# Mutations at the interface of a minibinder with TsaE

Target, the tRNA threonylcarbamoyladenosine biosynthesis protein TsaE from Candidatus Moranbacteria bacterium: MKKKKYLAKNLKETKKIAEKIIEEMAKNGINLLLLEGELGAGKTALAGEVLSILGAKGPFTSPTFVVIKKYDLKSILKKNYFEGINSVYHLDCYRVSKNDIIDLGWNEIITDKKNLVLVEWPEKIRDLWPEKYLRVKLESIGENSRKIETLTEEVC

Starting design, a 93-residue minibinder: ERVEVEIAGLRVVAMPAAELFGSARASSSHRSPDGRLYIIRIEILDDDRESLERARERLGVGGDPESNSITAFMKARDAERAIAVLREVLTAR

Computed backbone of the complex, before any changes:
């Protein structure tokens, strides 16, 4: 397991870290990003920066009752960050159960190599984690400051 | 169960998310009846991009600027509410 630690003082620095996360995922063939942290740690902001870098335009918020968003992103193919990726799923597992995610068709979503998957509150579905993923742990340490730690499994 | 309606220049389809991927969970007869996820699919019908963008803003689901559609998932109860909210927002202009 390889760890990298970052400090972000604002959204610009968060975006730069999101770019590094995307590059690491592409280099290692990782299509699943797990975003861990307490409420207000910046999980949604980081997810939004990832989506923006991949060519999506906002909003990336879930104001009331949307728990999963699917983004069909044709511009991903032009950027060549993730060859073959044409869809992004953004899941917020705070309000859902493991059975909700199974009923969604989680196995079909996660095994389709054309999908990139971003998961907030992934511990709610830990039993469903596949073999390959990148974990990001976020911690708020000030008004606009956060620690961001990435954990990548090394393949032998 | 599947619902399809036209709201302004948009087609709105709501259906159980499990139907999207077939019957892979047929042995799971003890599903939560009120916790099931629905998929909401919204597509432009009459080049009404303004209504599509208002729907994106209301649902909090952005997308590819060239996309003509929105796809979101929510609990079954919230899917009915989402359609009502979209009808209110899009027909009030």
């Amino acid at each position: 397991m390889k760890k990298k630690k970052y400090l972000a003082k604002n959204l610009k620095e968060t975006k730069k870290i999101a770019e590094k996360i995307i590059e690491e995922m592409a280099k290692n063939g990782i299509n699943l990003l797990l975003l861990e942290g307490e409420l207000g740690a910046g999980k949604t902001a980081l997810a939004g920066e990832v989506l923006s870098i991949l060519g999506a335009k906002g909003p990336f918020t879930s104001p009331t009752f949307v728990v999963i968003k699917k983004y069909d992103l044709k511009s991903i193919l032009k950027k060549n960050y993730f060859e073959g990726i044409n869809s992004v799923y953004h899941l917020d597992c705070y309000r859902v159960s493991k059975n909700d995610i199974i009923d969604l068709g989680w196995n079909e979503i996660i095994t389709d190599k054309k999908n990139l998957v971003l998961v907030e509150w992934p511990e709610k579905i830990r039993d469903l984690w596949p073999e390959k993923y990148l974990r990001v742990k976020l911690e708020s340490i000030g008004e606009n400051s956060r620690k961001i730690e990435t954990l990548t499994e090394e393949v032998c | 169960e599947r619902v399809e309606v036209e709201i302004a220049g948009l087609r709105v389809v709501a259906m159980p998310a499990a139907e999207l991927f077939g019957s892979a969970r047929a042995s799971s007869s003890h599903r939560s009846p009120d916790g099931r996820l629905y998929i909401i699919r919204i597509e432009i019908l009459d080049d009404d991009r303004e209504s599509l963008e208002r729907a994106r803003e209301r649902l909090g689901v952005g997308g590819d600027p060239e996309s003509n559609s929105i796809t979101a998932f929510m609990k079954a109860r919230d899917a009915e509410r989402a359609i009502a909210v979209l009808r209110e927002v899009l027909t009030a202009r």

The site centered on a target strand, whose V67, I68 and K70 formed backbone hydrogen bonds with the binder's fourth strand. On one side, binder residues G60 to G63 followed the target loop from K57 to T61. On the other, the binder met a largely helical surface where target L104 and I109 lay among the acidic D100, D103 and E108.

All structures and changes in binding described here were computed, and none was measured. Each candidate was made from the working design, the best at that point, and compared with it.

## The first helix and fourth strand

R56M/K75W lowered predicted affinity and was not kept. Binder K75, on the fourth strand, had formed a salt bridge with target D100 and a hydrogen bond to the backbone of target R95. Tryptophan lay against target V96 and D100 but made neither polar interaction. Binder position 56, in the first helix, only grazed target P59 as either arginine or methionine. The lost charge pair is a plausible cause, although the mutations were not separated.

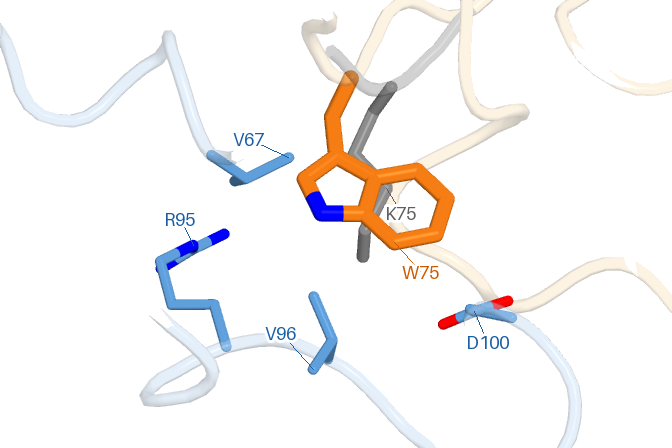
Binder K75W with target V67, R95, V96 and D100, showing the old side chain in gray, the new one in orange and target residues in blue. These views use one predicted model apiece and draw its polar contacts as dashes; the discussion ignores those that don't recur across predictions.

With R56Y, predicted affinity fell sharply, and the candidate was dropped. The tyrosine variant could not be placed reliably on the target, a result that the marginal contact of binder R56 with target P59 does not explain. This sensitivity also cautions against blaming K75W alone for the preceding loss.

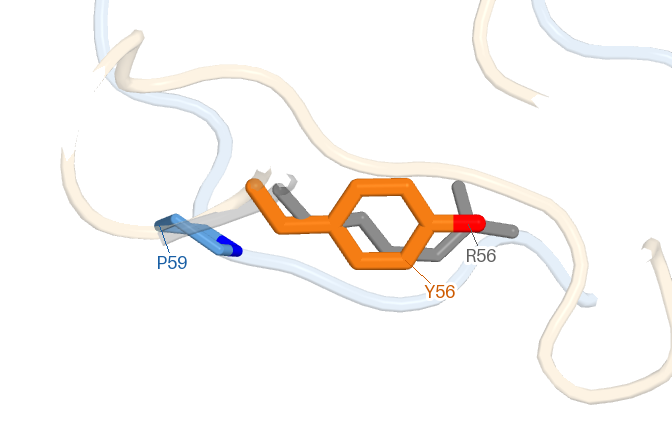
Binder R56Y with target P59.

## The helical surface and the neighboring strand

S23R was predicted to strengthen binding, and this candidate became the working design. Binder S23, a loop residue, had made no persistent contact with the target, whereas arginine formed a salt bridge with target E108. The long, positively charged side chain probably helped by reaching a carboxylate too distant for serine. Elsewhere, the backbones of binder L59 and G60 gained hydrogen bonds to target S62.

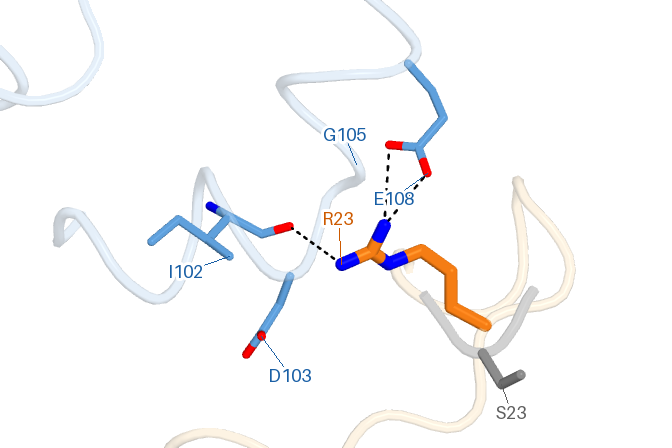
Binder S23R with target I102, D103, G105 and E108.

M74P caused a large fall in predicted affinity and was discarded. Proline still rested against target F65, as methionine had, but salt bridges from binder R31 to target D103 and from binder R41 to target D72 disappeared. Binder position 74 directly follows F73, whose backbone paired with the target strand. Proline lacks an amide hydrogen and restricts backbone rotation, so it may have strained this segment.

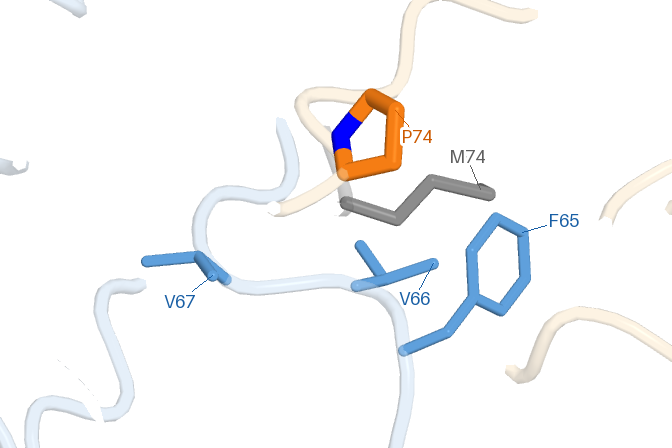
Binder M74P with target F65, V66 and V67.

A18S/A26P left predicted affinity about the same and was not adopted. Both positions lie in a binder loop. Residue 18 only brushed target D103 before and after mutation, and residue 26 had no lasting target contact in either form. The hydrogen bonds from binder L59 and G60 to target S62 were lost without evident net cost.

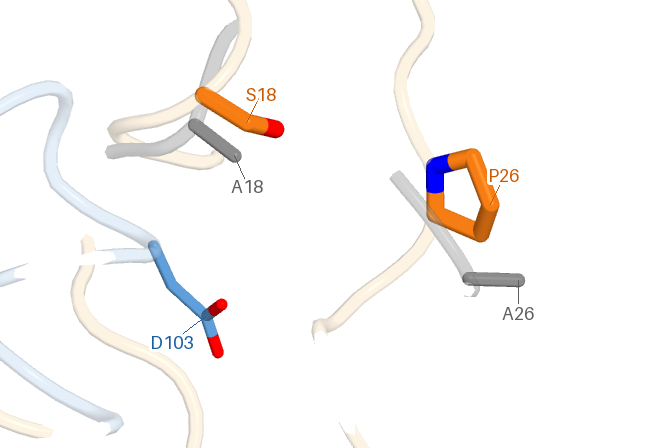
Binder A18S/A26P with target D103.

## The loops flanking the paired strands

F21R/G60N was predicted to weaken binding greatly and was set aside. Binder F21 had covered target L104, G105, E108 and I109. Arginine retained the G105 contact and formed a salt bridge with E108, but it left the hydrophobic pair, and binder R23 lost its own bridge to E108. Across the interface, binder N60 made hydrogen bonds with target T61 and S62 and kept the backbone bond to K69. Trading nonpolar contact for a charge pair that R23 already supplied may have been costly, though the loss of glycine's flexibility could also have contributed.

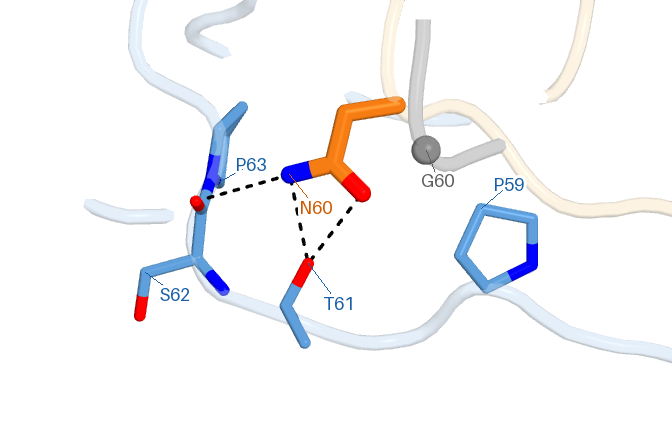
Binder G60N with target P59, T61, S62 and P63.

Predicted affinity was essentially unchanged by F21W, so phenylalanine stayed. Tryptophan lay over target G105, E108 and I109 and made a hydrogen bond to the backbone of L104, while some polar contacts elsewhere were lost. The patch appeared to accept either aromatic side chain, with no net benefit from the larger ring.

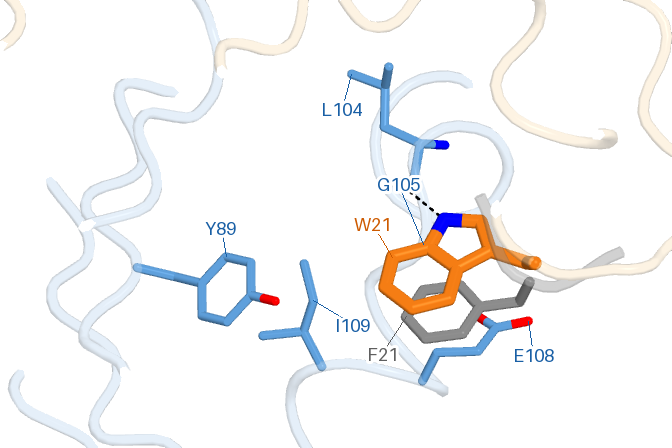
Binder F21W with target Y89, L104, G105, E108 and I109.

G62Q lowered predicted affinity severely and was not kept. Binder G62 had formed a main-chain hydrogen bond with target P59, and with glutamine no dependable arrangement of the complex emerged. Such a close approach of the two backbones probably leaves little room for a side chain, or requires a conformation that glycine adopts most easily.

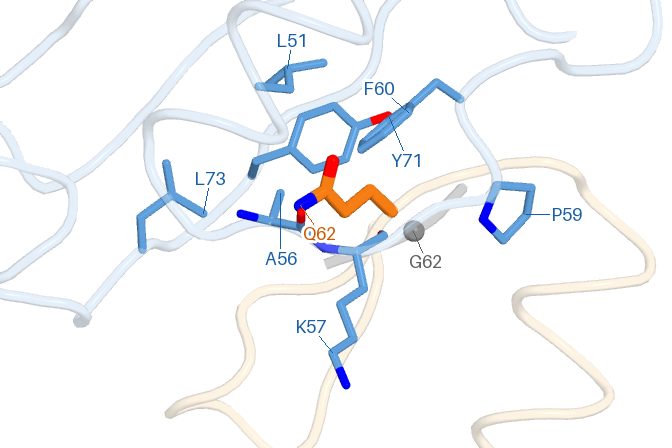
Binder G62Q, superimposed on the earlier design's pose, with target L51, A56, K57, P59, F60, Y71 and L73.

Predicted affinity fell with D64E/R81L, leaving the working design in place. Binder D64 had made hydrogen bonds to the backbone of target K74 and S75. The longer glutamate stayed against target L73 and bonded to S75, but no longer held that backbone. In the binder's second helix, leucine gave up the contact that R81 had made with target F65. Either change could account for the decline.

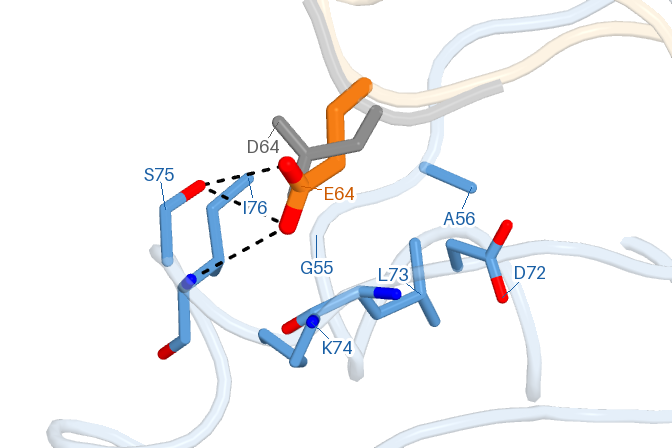
Binder D64E with nearby target residues, including L73, K74, S75 and I76.

## The rim of the site

E57D made no appreciable difference to predicted binding and was not carried forward. Binder E57, in the first helix, had leaned on target P59, which the shorter aspartate scarcely reached. With the negative charge preserved, that contact seemed to matter little.

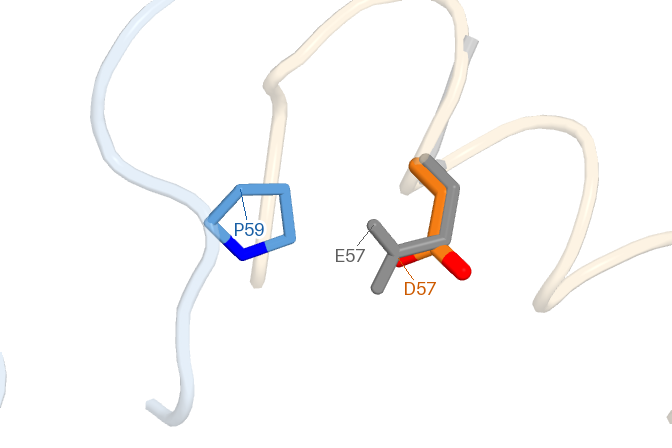
Binder E57D with target P59.

E66R/R81K was predicted to weaken binding and was dropped. Binder loop position 66 had no stable target contact with either charge, while lysine at binder position 81 lost arginine's contact with target F65. The hydrogen bond from binder D64 to the backbone of target S75 also disappeared. Both candidates that replaced R81 lost its F65 contact and fared worse, which suggests a role for arginine against the aromatic ring, but each carried a second mutation.

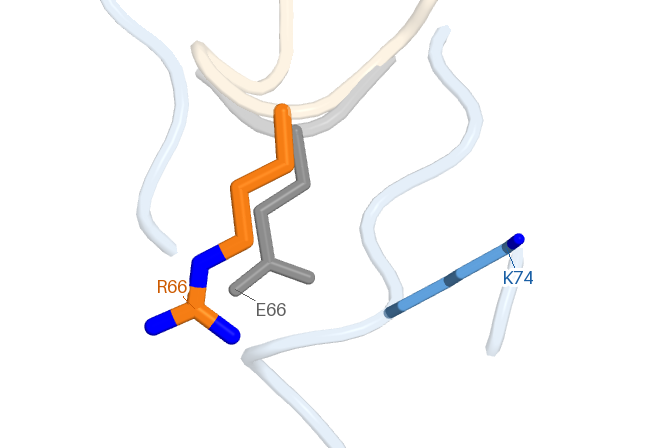
Binder E66R with target K74.

## Around target D103 and L104

With L37K, predicted affinity held about level, and leucine was retained. Binder L37, on the third strand, had touched target D100. Lysine formed salt bridges with target D100 and D103 and also lay against L104. However, binder R31 lost its bridge to target D103, and binder R41 its bridge to target D72, so the new charge pairs may simply have replaced existing ones.

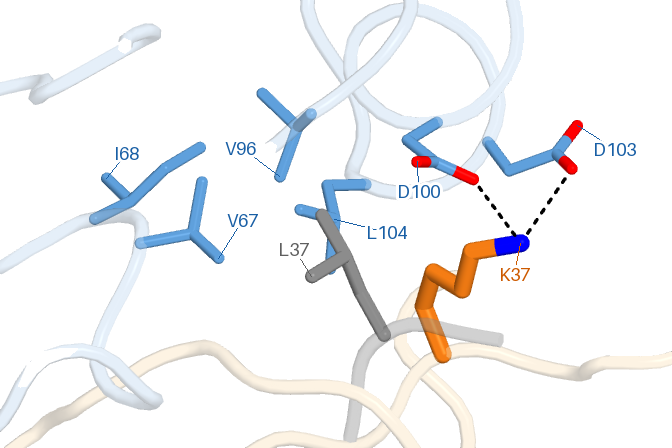
Binder L37K with target V67, I68, V96, D100, D103 and L104.

Predicted affinity rose with A18S/L86V, and both mutations joined S23R in the working design. Serine at binder position 18 only skimmed target D103, as alanine had, and position 86 in the binder's second helix made no sustained target contact as leucine or valine. Nonpolar contacts appeared elsewhere, between binder A17 and target L104 and between binder L37 and target I68, while the salt bridges of binder R31 and R41 were lost.

The mutated residues' own contacts do not explain the gain, which may reflect a small shift in how the binder sat. A18S had been neutral alongside A26P, but neither A18S nor L86V was examined alone, so the improvement belongs to the pair.

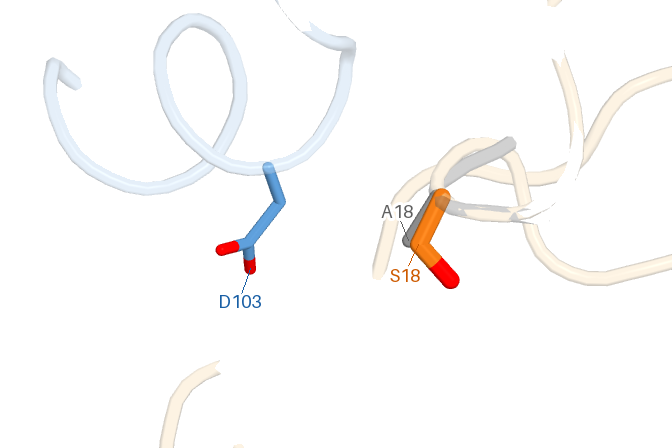
Binder A18S with target D103.

L20F/R25E reduced predicted affinity and was not adopted. Binder L20 had lightly touched target Y89, L104 and I109, whereas phenylalanine found no regular partner. Binder position 25 had no consistent contact before or after the charge reversal. Nearby, binder A17 left target L104, and binder F21 exchanged target G105 and E108 for Y89. The bulkier ring may have rearranged the loop, or the added glutamate may have been unfavorable near an acidic surface.

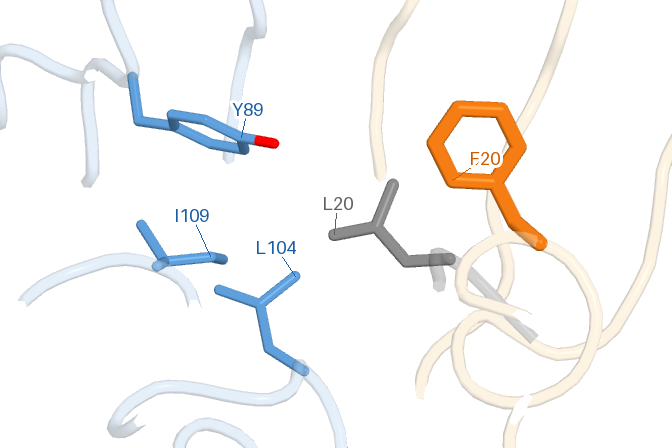
Binder L20F with target Y89, L104 and I109.

## The strand beside target F65

M74P, now made in the design carrying A18S/S23R/L86V, was predicted to weaken binding greatly and was discarded. Methionine had rested on target F65, but proline made only glancing contact with target F65, V66 and L104. The backbone hydrogen bond between binder T71 and target K70 was lost, as was the salt bridge from binder R23 to target E108. These changes fit the inference that proline disturbed the strand pairing.

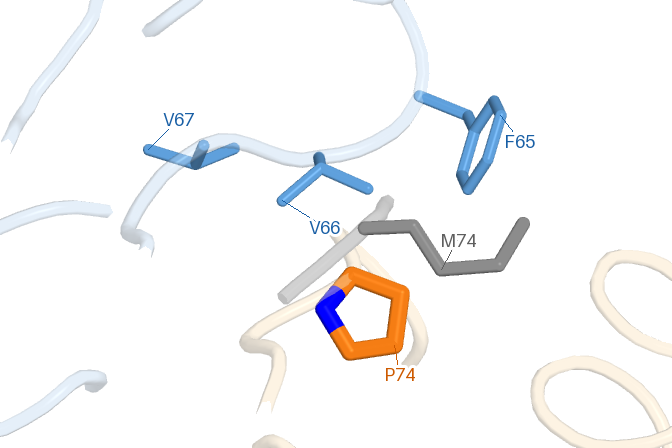
Binder M74P with target F65, V66 and V67.

E57Q/M74P produced a steep drop in predicted affinity and was not kept. Glutamine at binder position 57 preserved the contact with target P59, whereas proline again made little contact with target F65, and binder R23 again lost target E108. Because M74P alone had caused a large loss in the same background, it was the likely cause here, and E57Q did not compensate.

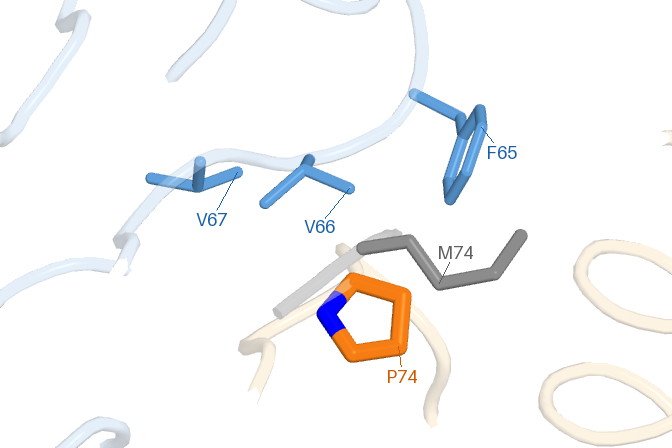
Binder M74P, from E57Q/M74P, with target F65, V66 and V67.

## The interface as a whole

The best design overall carried A18S/S23R/L86V. Its predicted affinity was far higher than that of the starting design, and its interface was modelled with confidence.

Final design: ERVEVEIAGLRVVAMPASELFGRARASSSHRSPDGRLYIIRIEILDDDRESLERARERLGVGGDPESNSITAFMKARDAERAIAVVREVLTAR

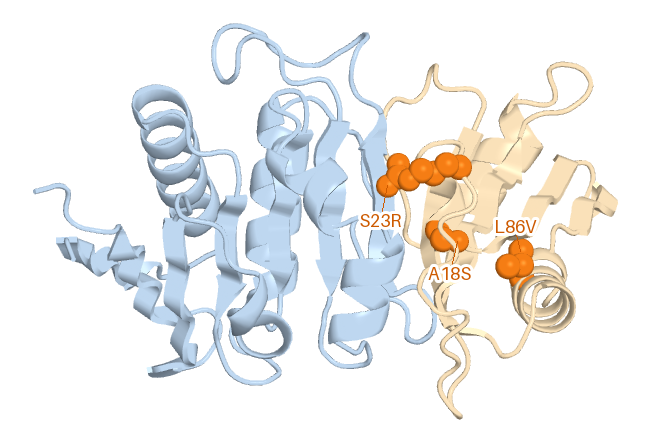
The final complex, with the target in pale blue, the binder in pale orange and the side chains that differ from the start as orange spheres.

The predictions favored a binder that preserved its backbone pairing with the target, through binder T71 and F73 along the strand and binder G60 to G63 along the loop. Within that framework they preferred glycine at binder position 62 and methionine at 74, against target F65. On the helical surface they favored an aromatic side chain at binder position 21 and arginine at 23, within reach of target E108. Binder S18 and V86 were favored as a pair, for reasons that remained unclear.

Evidence from double mutations also supported, less directly, keeping binder K75 opposite target D100, the short D64 side chain beside target S75, and binder R81 near target F65. Additional salt bridges brought no predicted benefit when others were lost in exchange. The clearest changes to avoid in the binder were proline at 74, glutamine at 62 and tyrosine at 56, a position that hardly contacted the target.